Mutating a minibinder against Thoeris protein ThsB

The target is the Thoeris protein ThsB, a TIR-like domain-containing protein from Bacillota.

Target sequence: MPSLKTYDLFISHAWLYGDDYDNLINLLDKASYFYYRNYSAPKEKPLAISNNAFDYQIKEAIDKKIKPVNCVIILGGMYAHRKWMKYELEAAKKLRKPIIIVAPRGQERMPIELQQYPVVRWNTDSIITAIRQLSR

Starting binder sequence: SKEREQELKDFLKLFKKQFIKLYRKYKSGKISKEDFENQARMYFDILFDFLSDYTGIEFSDEFKNNFTDFILNYALEPFIEFLEQ

Backbone model:
């Protein structure tokens, strides 16, 4: 039987990945017997980000969002905001949260920060299976 | 290479689409000028990171900030027009 658990997920904002982020959300929303909450900040209004924000303020905002989640999902490829992604990775590692890298088709090349992580295939079953297995 | 050229074309197409979408949210009142500018700076950060990877050129923080400030403060509408071509 599918899990009854609701998964608390941090799904990277991926501002430049516009359609791919929405497509991922759609995949998760359509998955049978899969229930989740997205703890990422809204795309239109990033938490406490300004031209003058200090790095520690950005890190604290990300830490707050990642602390309650079961795992962190990062869209792979070269379109990420790398400074922001580094803070997400740092928080996930420090807080011992599983990290799932999902690459849209055509995004096989990874920035150096992601090259150490295995990539989950871009399909619903693979992504859901990874979330269930890593979020125990 | 041919794969790298396609990667650049795909990136620029996506950047154009997303930047115009962000601009339209700002002009329609869905986001404030401050929110628009903060997000636009992130998009330019991504653009410069990609271009550095593609060209091998490391852009100074001063150059990137001056370019971004110029677009946002003085050339936003022409820049949008350029992207819409």
């Amino acid at each position: 039987m599918p899990s009854l658990k609701t998964y608390d997920l941090f799904i990277s904002h991926a501002w430049l990945y516009g359609d791919d982020y929405d497509n991922l959300i759609n995949l998760l929303d359509k998955a049978s017997y899969f229930y989740y909450r997205n703890y990422s900040a809204p795309k239109e209004k990033p938490l406490a980000i300004s031209n003058n924000a200090f790095d520690y303020q950005i890190k604290e905002a990300i830490d707050k969002k990642i602390k309650p989640v079961n795992c962190v999902i990062i869209l792979g490829g070269m379109y990420a905001h790398r400074k922001w992604m580094k803070y997400e990775l740092e928080a996930a590692k420090k807080l011992r949260k599983p990290i799932i890298i999902v690459a849209p088709r055509g995004q096989e090349r990874m920035p150096i920060e992601l090259q150490q992580y295995p990539v989950v295939r871009w399909n619903t079953d693979s992504i859901i299976t990874a979330i269930r297995q890593l979020s125990r | 290479s041919k794969e790298r050229e396609q990667e650049l074309k795909d990136f620029l197409k996506l950047f154009k689409k997303q930047f115009i979408k962000l601009y339209r949210k700002y002009k329609s009142g869905k986001i404030s000028k401050e929110d628009f500018e903060n997000q636009a700076r992130m998009y330019f950060d991504i653009l410069f990171d990609f271009l550095s990877d593609y060209t091998g050129i490391e852009f100074s923080d001063e150059f990137k900030n001056n370019f971004t400030d110029f677009i946002l403060n003085y050339a936003l509408e022409p820049f949008i027009e350029f992207l819409e071509q």

All structures and binding outcomes here come from computational prediction, and none has been measured.

How would you characterise the effect of D49Q, in the binder's second helix, on binding to the target?

Result: Neutral; predicted binding is essentially unaltered. D49 rests against target R82. Glutamine keeps that contact and adds hydrogen bonds to the backbone of target A80 and R82, but it gives up a negative charge beside an arginine, which may offset the gain. The starting design remains the parent sequence.

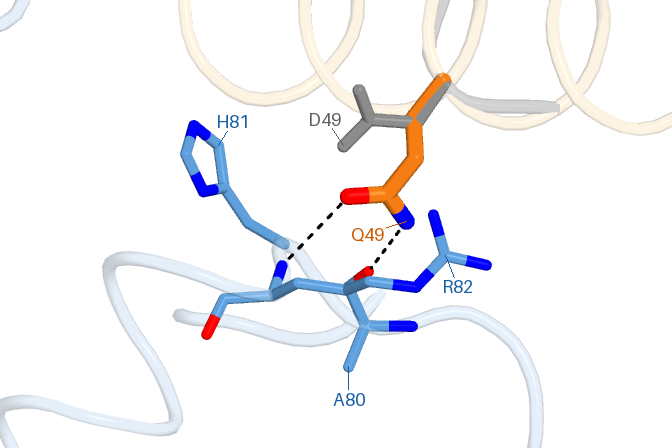
D49Q beside target A80, H81 and R82, with the old side chain gray, the new one orange and target residues blue. Dashes in these pictures mark polar contacts in a single prediction; some don't hold up in repeat predictions, and the text doesn't count them.

Is complex formation favoured or disfavoured by D45M, one turn earlier in that helix?

Result: Neither; modelled formation is about the same. D45 lies against target H81 and hydrogen-bonds to it. Methionine keeps the contact without the bond, perhaps compensating with its larger nonpolar surface. The mutation is not kept.

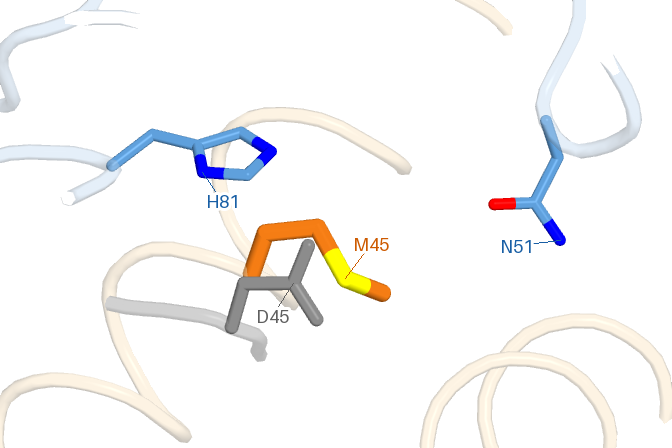
D45M near target N51 and H81.

Does D49W leave the binder's affinity intact?

Result: No, predicted affinity actually increases. Tryptophan meets target R82 as aspartate did, and its broad aromatic ring may offer the arginine a better surface. On the first helix, binder L14 gains contact with target Y17, while binder Q18 forms a hydrogen bond and K21 a salt bridge to target D19. This variant becomes the parent sequence.

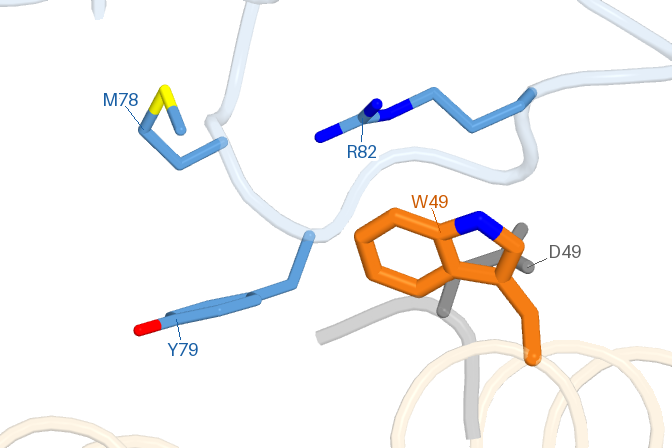
D49W alongside target M78, Y79 and R82.

Tighter or looser binding after R41E, also in the second helix?

Result: Much looser, by prediction. R41 only grazes target I49 and N51, yet the variant cannot be placed on the target with confidence. Such light contacts do not explain the loss, though reversing a charge on an already acidic helix may matter. R41 stays.

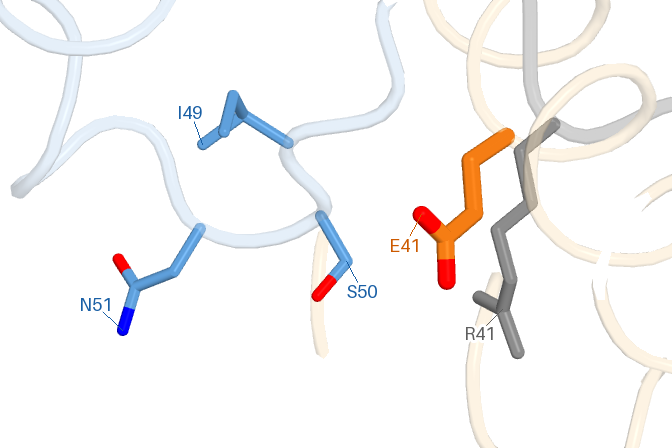
R41E near target I49, S50 and N51.

What is the effect on binding of L14T/Q39A/Y43A, spanning the first two helices?

Result: Unfavourable; predicted binding suffers greatly. In the parent sequence, L14 nestles among target L16, Y17 and Y79, Q39 touches target K43, and Y43 covers target W15 and L16 while hydrogen-bonding to the W15 backbone. The variant has no reliable binding position and is dropped. Lost hydrophobic surface is a plausible cause, but no mutation can be singled out.

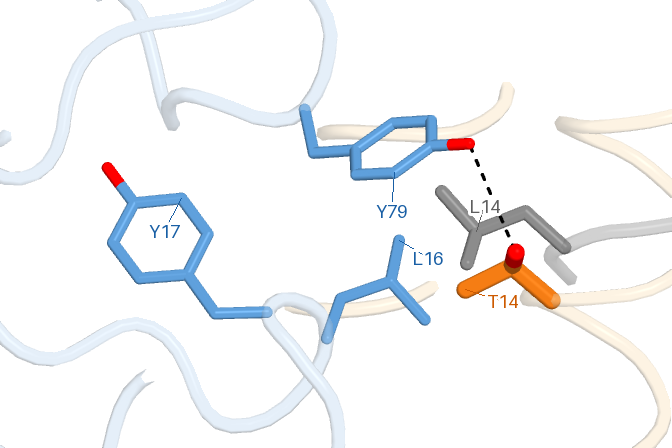
L14T with target L16, Y17 and Y79.

Is complex formation favoured or disfavoured by W49E?

Result: Strongly disfavoured in the model. Glutamate still lies against target R82, but forms no salt bridge despite the opposite charges. Binder L14 loses target Y17, and binder Q18 loses its hydrogen bond to target D19. In this setting the acid apparently cannot replace the ring, and the parent sequence keeps W49.

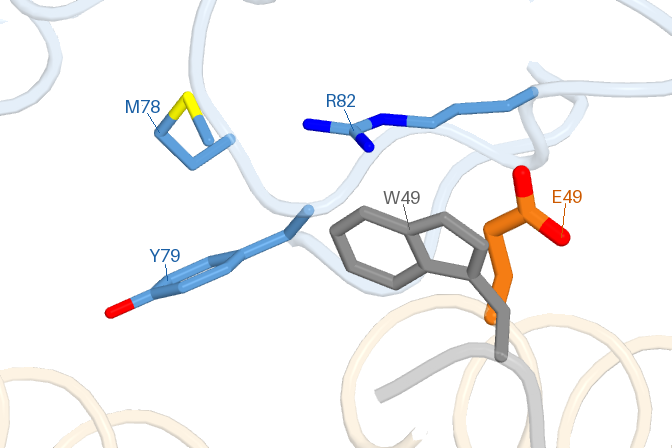
W49E beside target M78, Y79 and R82.

Does K2E/E7D/W49E, which alters the opening loop and the first two helices, leave affinity intact?

Result: No, computed affinity rises. Binder position 2 has no stable target contact before or after. D7 keeps the salt bridge that E7 made with target R109 and adds hydrogen bonding to target Y79. E49 now hydrogen-bonds to target H81 and the backbone of R82 and K83, and binder D53 pairs with target R82.

Since W49E alone is harmful, one or both accompanying mutations must make the difference. Perhaps the shorter D7 seats the binder so that the E49 carboxylate can reach the target's backbone amides. All three mutations enter the parent sequence.

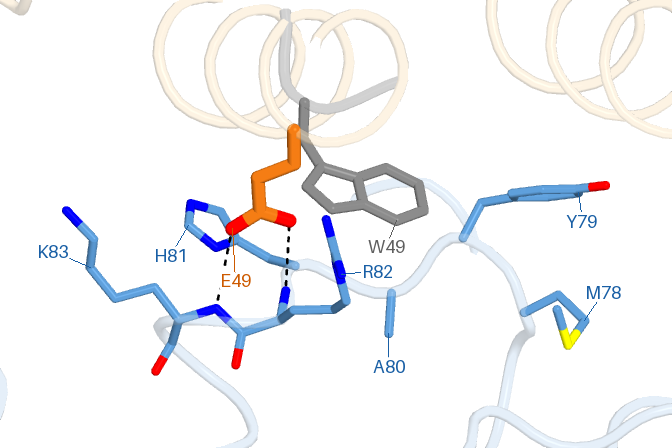
W49E, within K2E/E7D/W49E, beside target residues M78 through K83.

Tighter or looser after F11Q/D45E/D53W, in the first two helices?

Result: Predicted binding is far looser. The mutations replace an aromatic ring against target Y79, lengthen the acid bonded to target H81, and remove the charge paired with target R82. Any of these could contribute, and no dependable complex emerges to show the new contacts. The parent sequence stands.

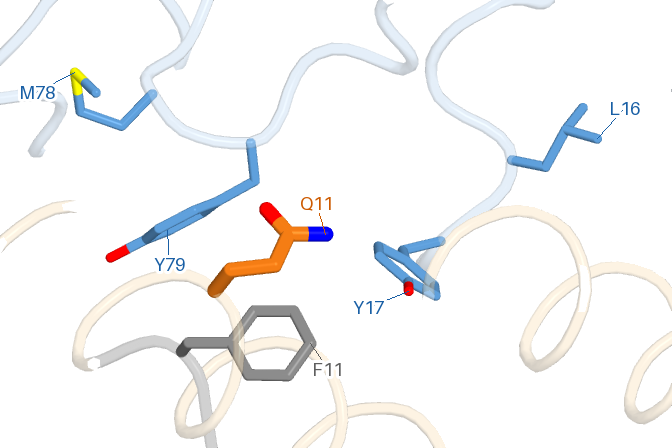
F11Q near target L16, Y17, M78 and Y79.

How would you describe the effect of L14F/Q18N/K21A, all along the first helix?

Result: Unfavourable; modelled binding suffers badly. F14 still touches target Y17 and Y79 but loses L16. The shorter N18 bonds to the backbone of target G18 instead of reaching L16 and D19, and A21 cannot form a salt bridge. Binder K25 takes over the pairing with target D19, so the poorer coverage of target L16 may be what matters. None of these is kept.

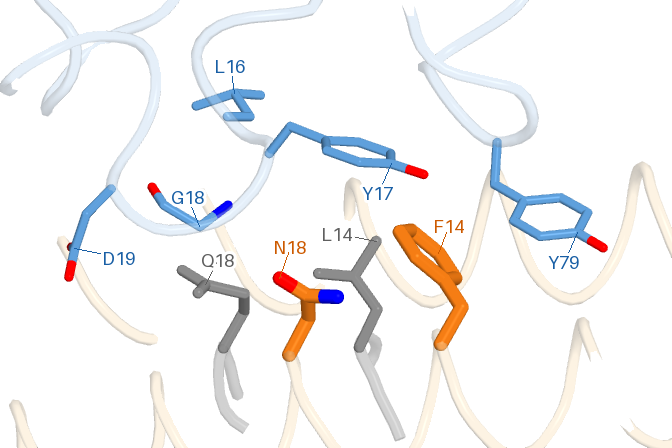
L14F and Q18N with target L16, Y17, G18, D19 and Y79.

Is complex formation favoured or disfavoured by M42Q/E49F/N65K, in the second and third helices?

Result: Heavily disfavoured, according to the prediction. In the parent sequence, M42 leans on target W15, E49 bonds along target H81 to K83, and N65 merely brushes target N51. The variant finds no convincing placement and is discarded. Glutamine is more polar than methionine, and a phenyl ring cannot reproduce a carboxylate's hydrogen bonds, but the three effects are not separated.

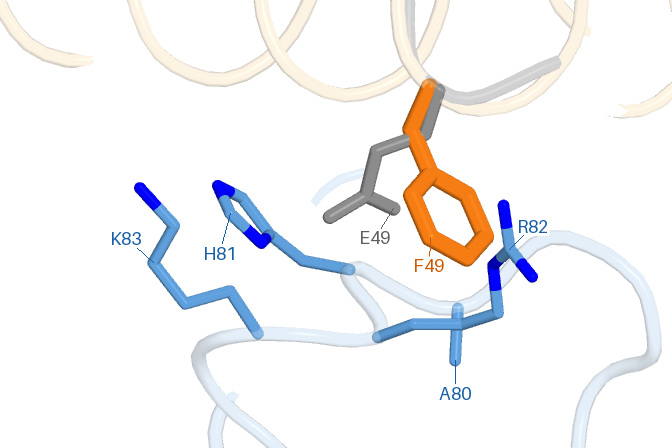
E49F, overlaid on the parent's pose, beside target A80, H81, R82 and K83.

Does D61E, in the third helix, leave affinity intact?

Result: Yes, predicted affinity is about the same. Neither acid makes a lasting contact with the target, so an extra methylene with the same charge presumably has little to disturb. The parent sequence retains D61.

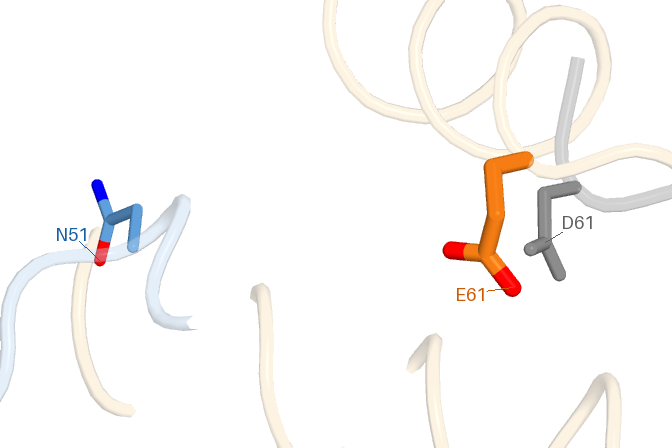
D61E shown with target N51.

Tighter or looser binding after M42Q/I46V/E49G, along one face of the second helix?

Result: Far looser in the model. Q42 only skims target W15, where methionine sat firmly. I46 fitted against target W15, L16 and H81, whereas the smaller valine makes glancing contacts. G49 loses the hold on target H81 to K83, and the binder shifts. Together the mutations seem to strip this face of its grip, and glycine may also weaken the helix. The variant is set aside.

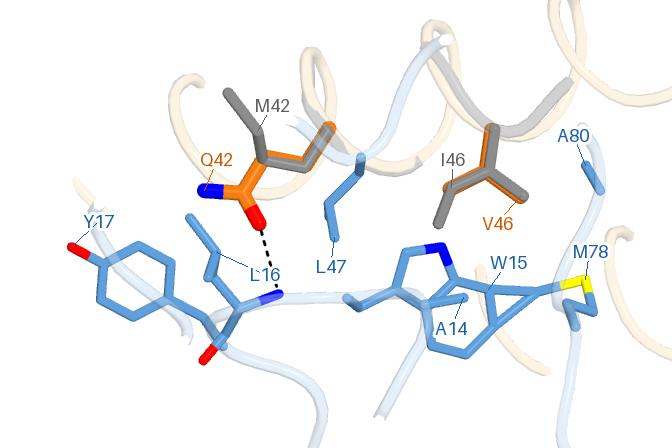
M42Q and I46V near target W15, L16 and A80, with the parent overlaid on the new pose.

How does D7W/L14V/Q18F, in the first helix, affect binding?

Result: Unfavourably; computed binding suffers severely. Tryptophan cannot supply D7's salt bridge to target R109, valine has less reach than L14 toward target L16, Y17 and Y79, and phenylalanine cannot make Q18's hydrogen bond to target D19. With no trustworthy structure for the complex, these remain possible causes. The parent sequence is unchanged.

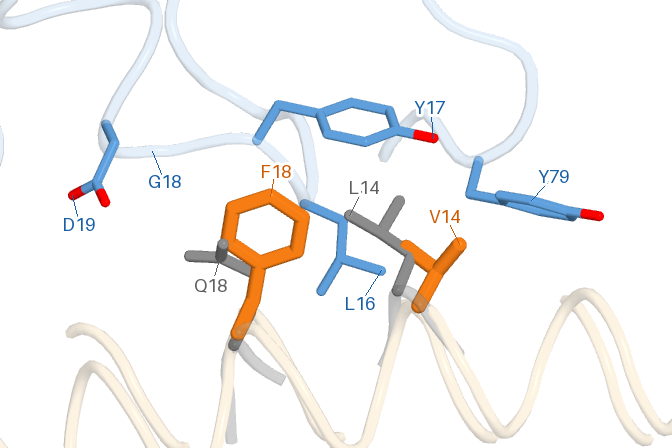
Q18F and L14V with target L16, Y17, G18, D19 and Y79.

Is complex formation favoured or disfavoured by E49D?

Result: Sharply disfavoured, by prediction. Aspartate keeps the charge and still touches target R82, but the hydrogen bonds to target H81 and the R82 and K83 backbone disappear. Binder D7 and Q18 also lose their bonds to target Y79 and D19, respectively. Being one methylene shorter, aspartate probably cannot reach the same partners. E49 stays.

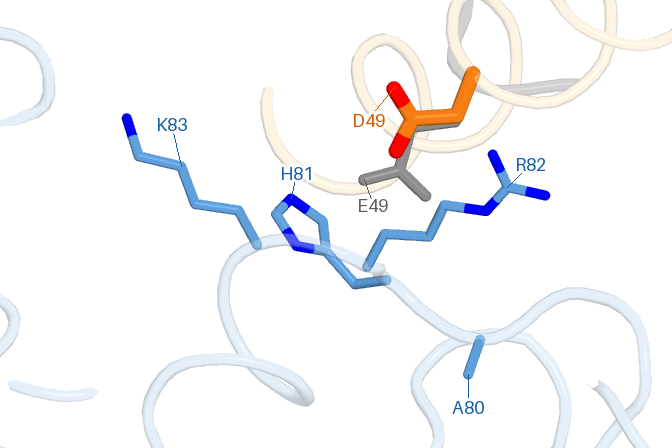
E49D beside target A80, H81, R82 and K83.

Does D35F, early in the second helix, leave affinity intact?

Result: No, predicted affinity drops steeply. Both side chains rest against target E44, so the local contact does not explain the result. Farther away, binder D7 and Q18 lose their hydrogen bonds to target Y79 and D19, and binder D45 no longer lies snugly against target H81. The parent sequence keeps D35.

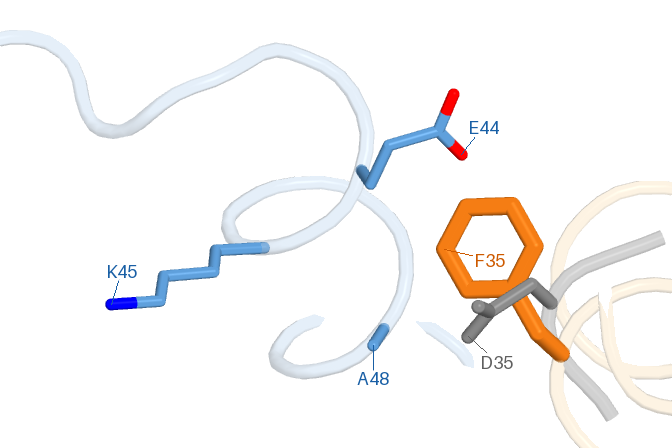
D35F near target E44, K45 and A48.

Tighter or looser after F15Q/D45N/D53E, across the first two helices?

Result: Much looser binding is expected. F15 has only slight contact with target L16, though it may support the binder's own fold. D45N neutralises the acid bonded to target H81, and D53E lengthens the one paired with target R82. The variant's placement is too uncertain to show new contacts, and the blame cannot be divided. It is not carried forward.

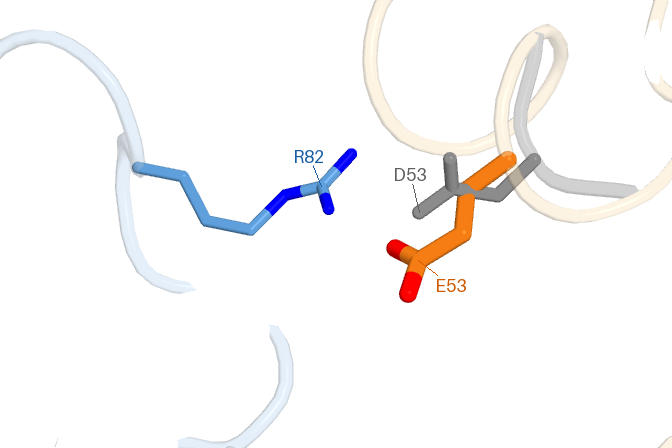
D53E, overlaid on the parent's pose, beside target R82.

How would you characterise the effect of E49Y?

Result: Unfavourable; predicted binding weakens greatly. Tyrosine lies along target H81, R82 and K83 without glutamate's hydrogen bonds. The binder moves, and its L14 loses target L16 and Y79. Although tryptophan helped here in the starting sequence, this ring replaces a polar network that seems to hold the present arrangement together. E49 is retained.

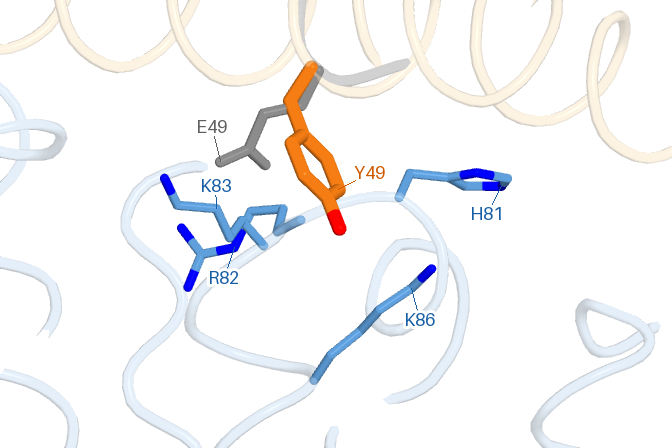
E49Y near target H81, R82, K83 and K86, with the parent overlaid on the new pose.

Is complex formation favoured or disfavoured by E3Y, in the binder's opening loop?

Result: Favoured in the prediction. E3's salt bridge with target R109 gives way to a tyrosine that lies against target M78 and Y79 and hydrogen-bonds to target R82 and the M78 backbone. A ring tipped with a hydroxyl plausibly suits this partly hydrophobic, partly polar patch. Binder E2 now touches target I112 and replaces binder D53 as the salt-bridge partner of target R82, though it also approaches the like charge of target E113. The mutation is kept.

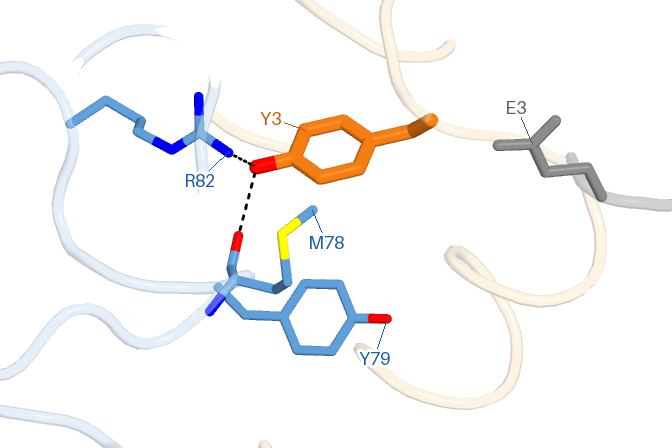
E3Y with target M78, Y79 and R82, the parent overlaid on the new pose.

The best design overall carries K2E/E3Y/E7D/D49E. Its interface is modelled with confidence, and it is predicted to bind far better than the starting design.

Final binder sequence: SEYREQDLKDFLKLFKKQFIKLYRKYKSGKISKEDFENQARMYFDILFEFLSDYTGIEFSDEFKNNFTDFILNYALEPFIEFLEQ

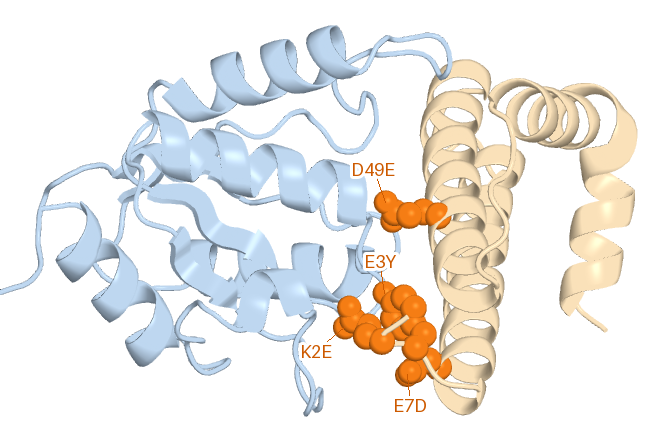
The final complex, with the target pale blue, the binder pale orange and the side chains of K2E/E3Y/E7D/D49E as orange spheres.

What, then, does this target want from a binder? The predictions favour hydrophobic cover for target W15, L16, Y17 and Y79, supplied by binder F11, L14, M42, Y43, I46 and F50 and extended to target M78 by a tyrosine at position 3. Around that patch they favour polar side chains of suitable reach: D7 for target Y79 and R109, Q18 and K21 for target D19, and E2 for target R82. Most of these roles are inferred from contacts and combined mutations. At target H81 to K83, the preference depends on context: tryptophan at binder position 49 does best of those tried in the starting sequence, while glutamate succeeds once K2E/E7D accompanies it.

The predictions tolerate D61E and, in the starting sequence, D45M. They argue against R41E and D35F, against combinations that shrink the hydrophobic face or make it polar, and against shortening E49 or exchanging it for a ring once its hydrogen bonds are in place.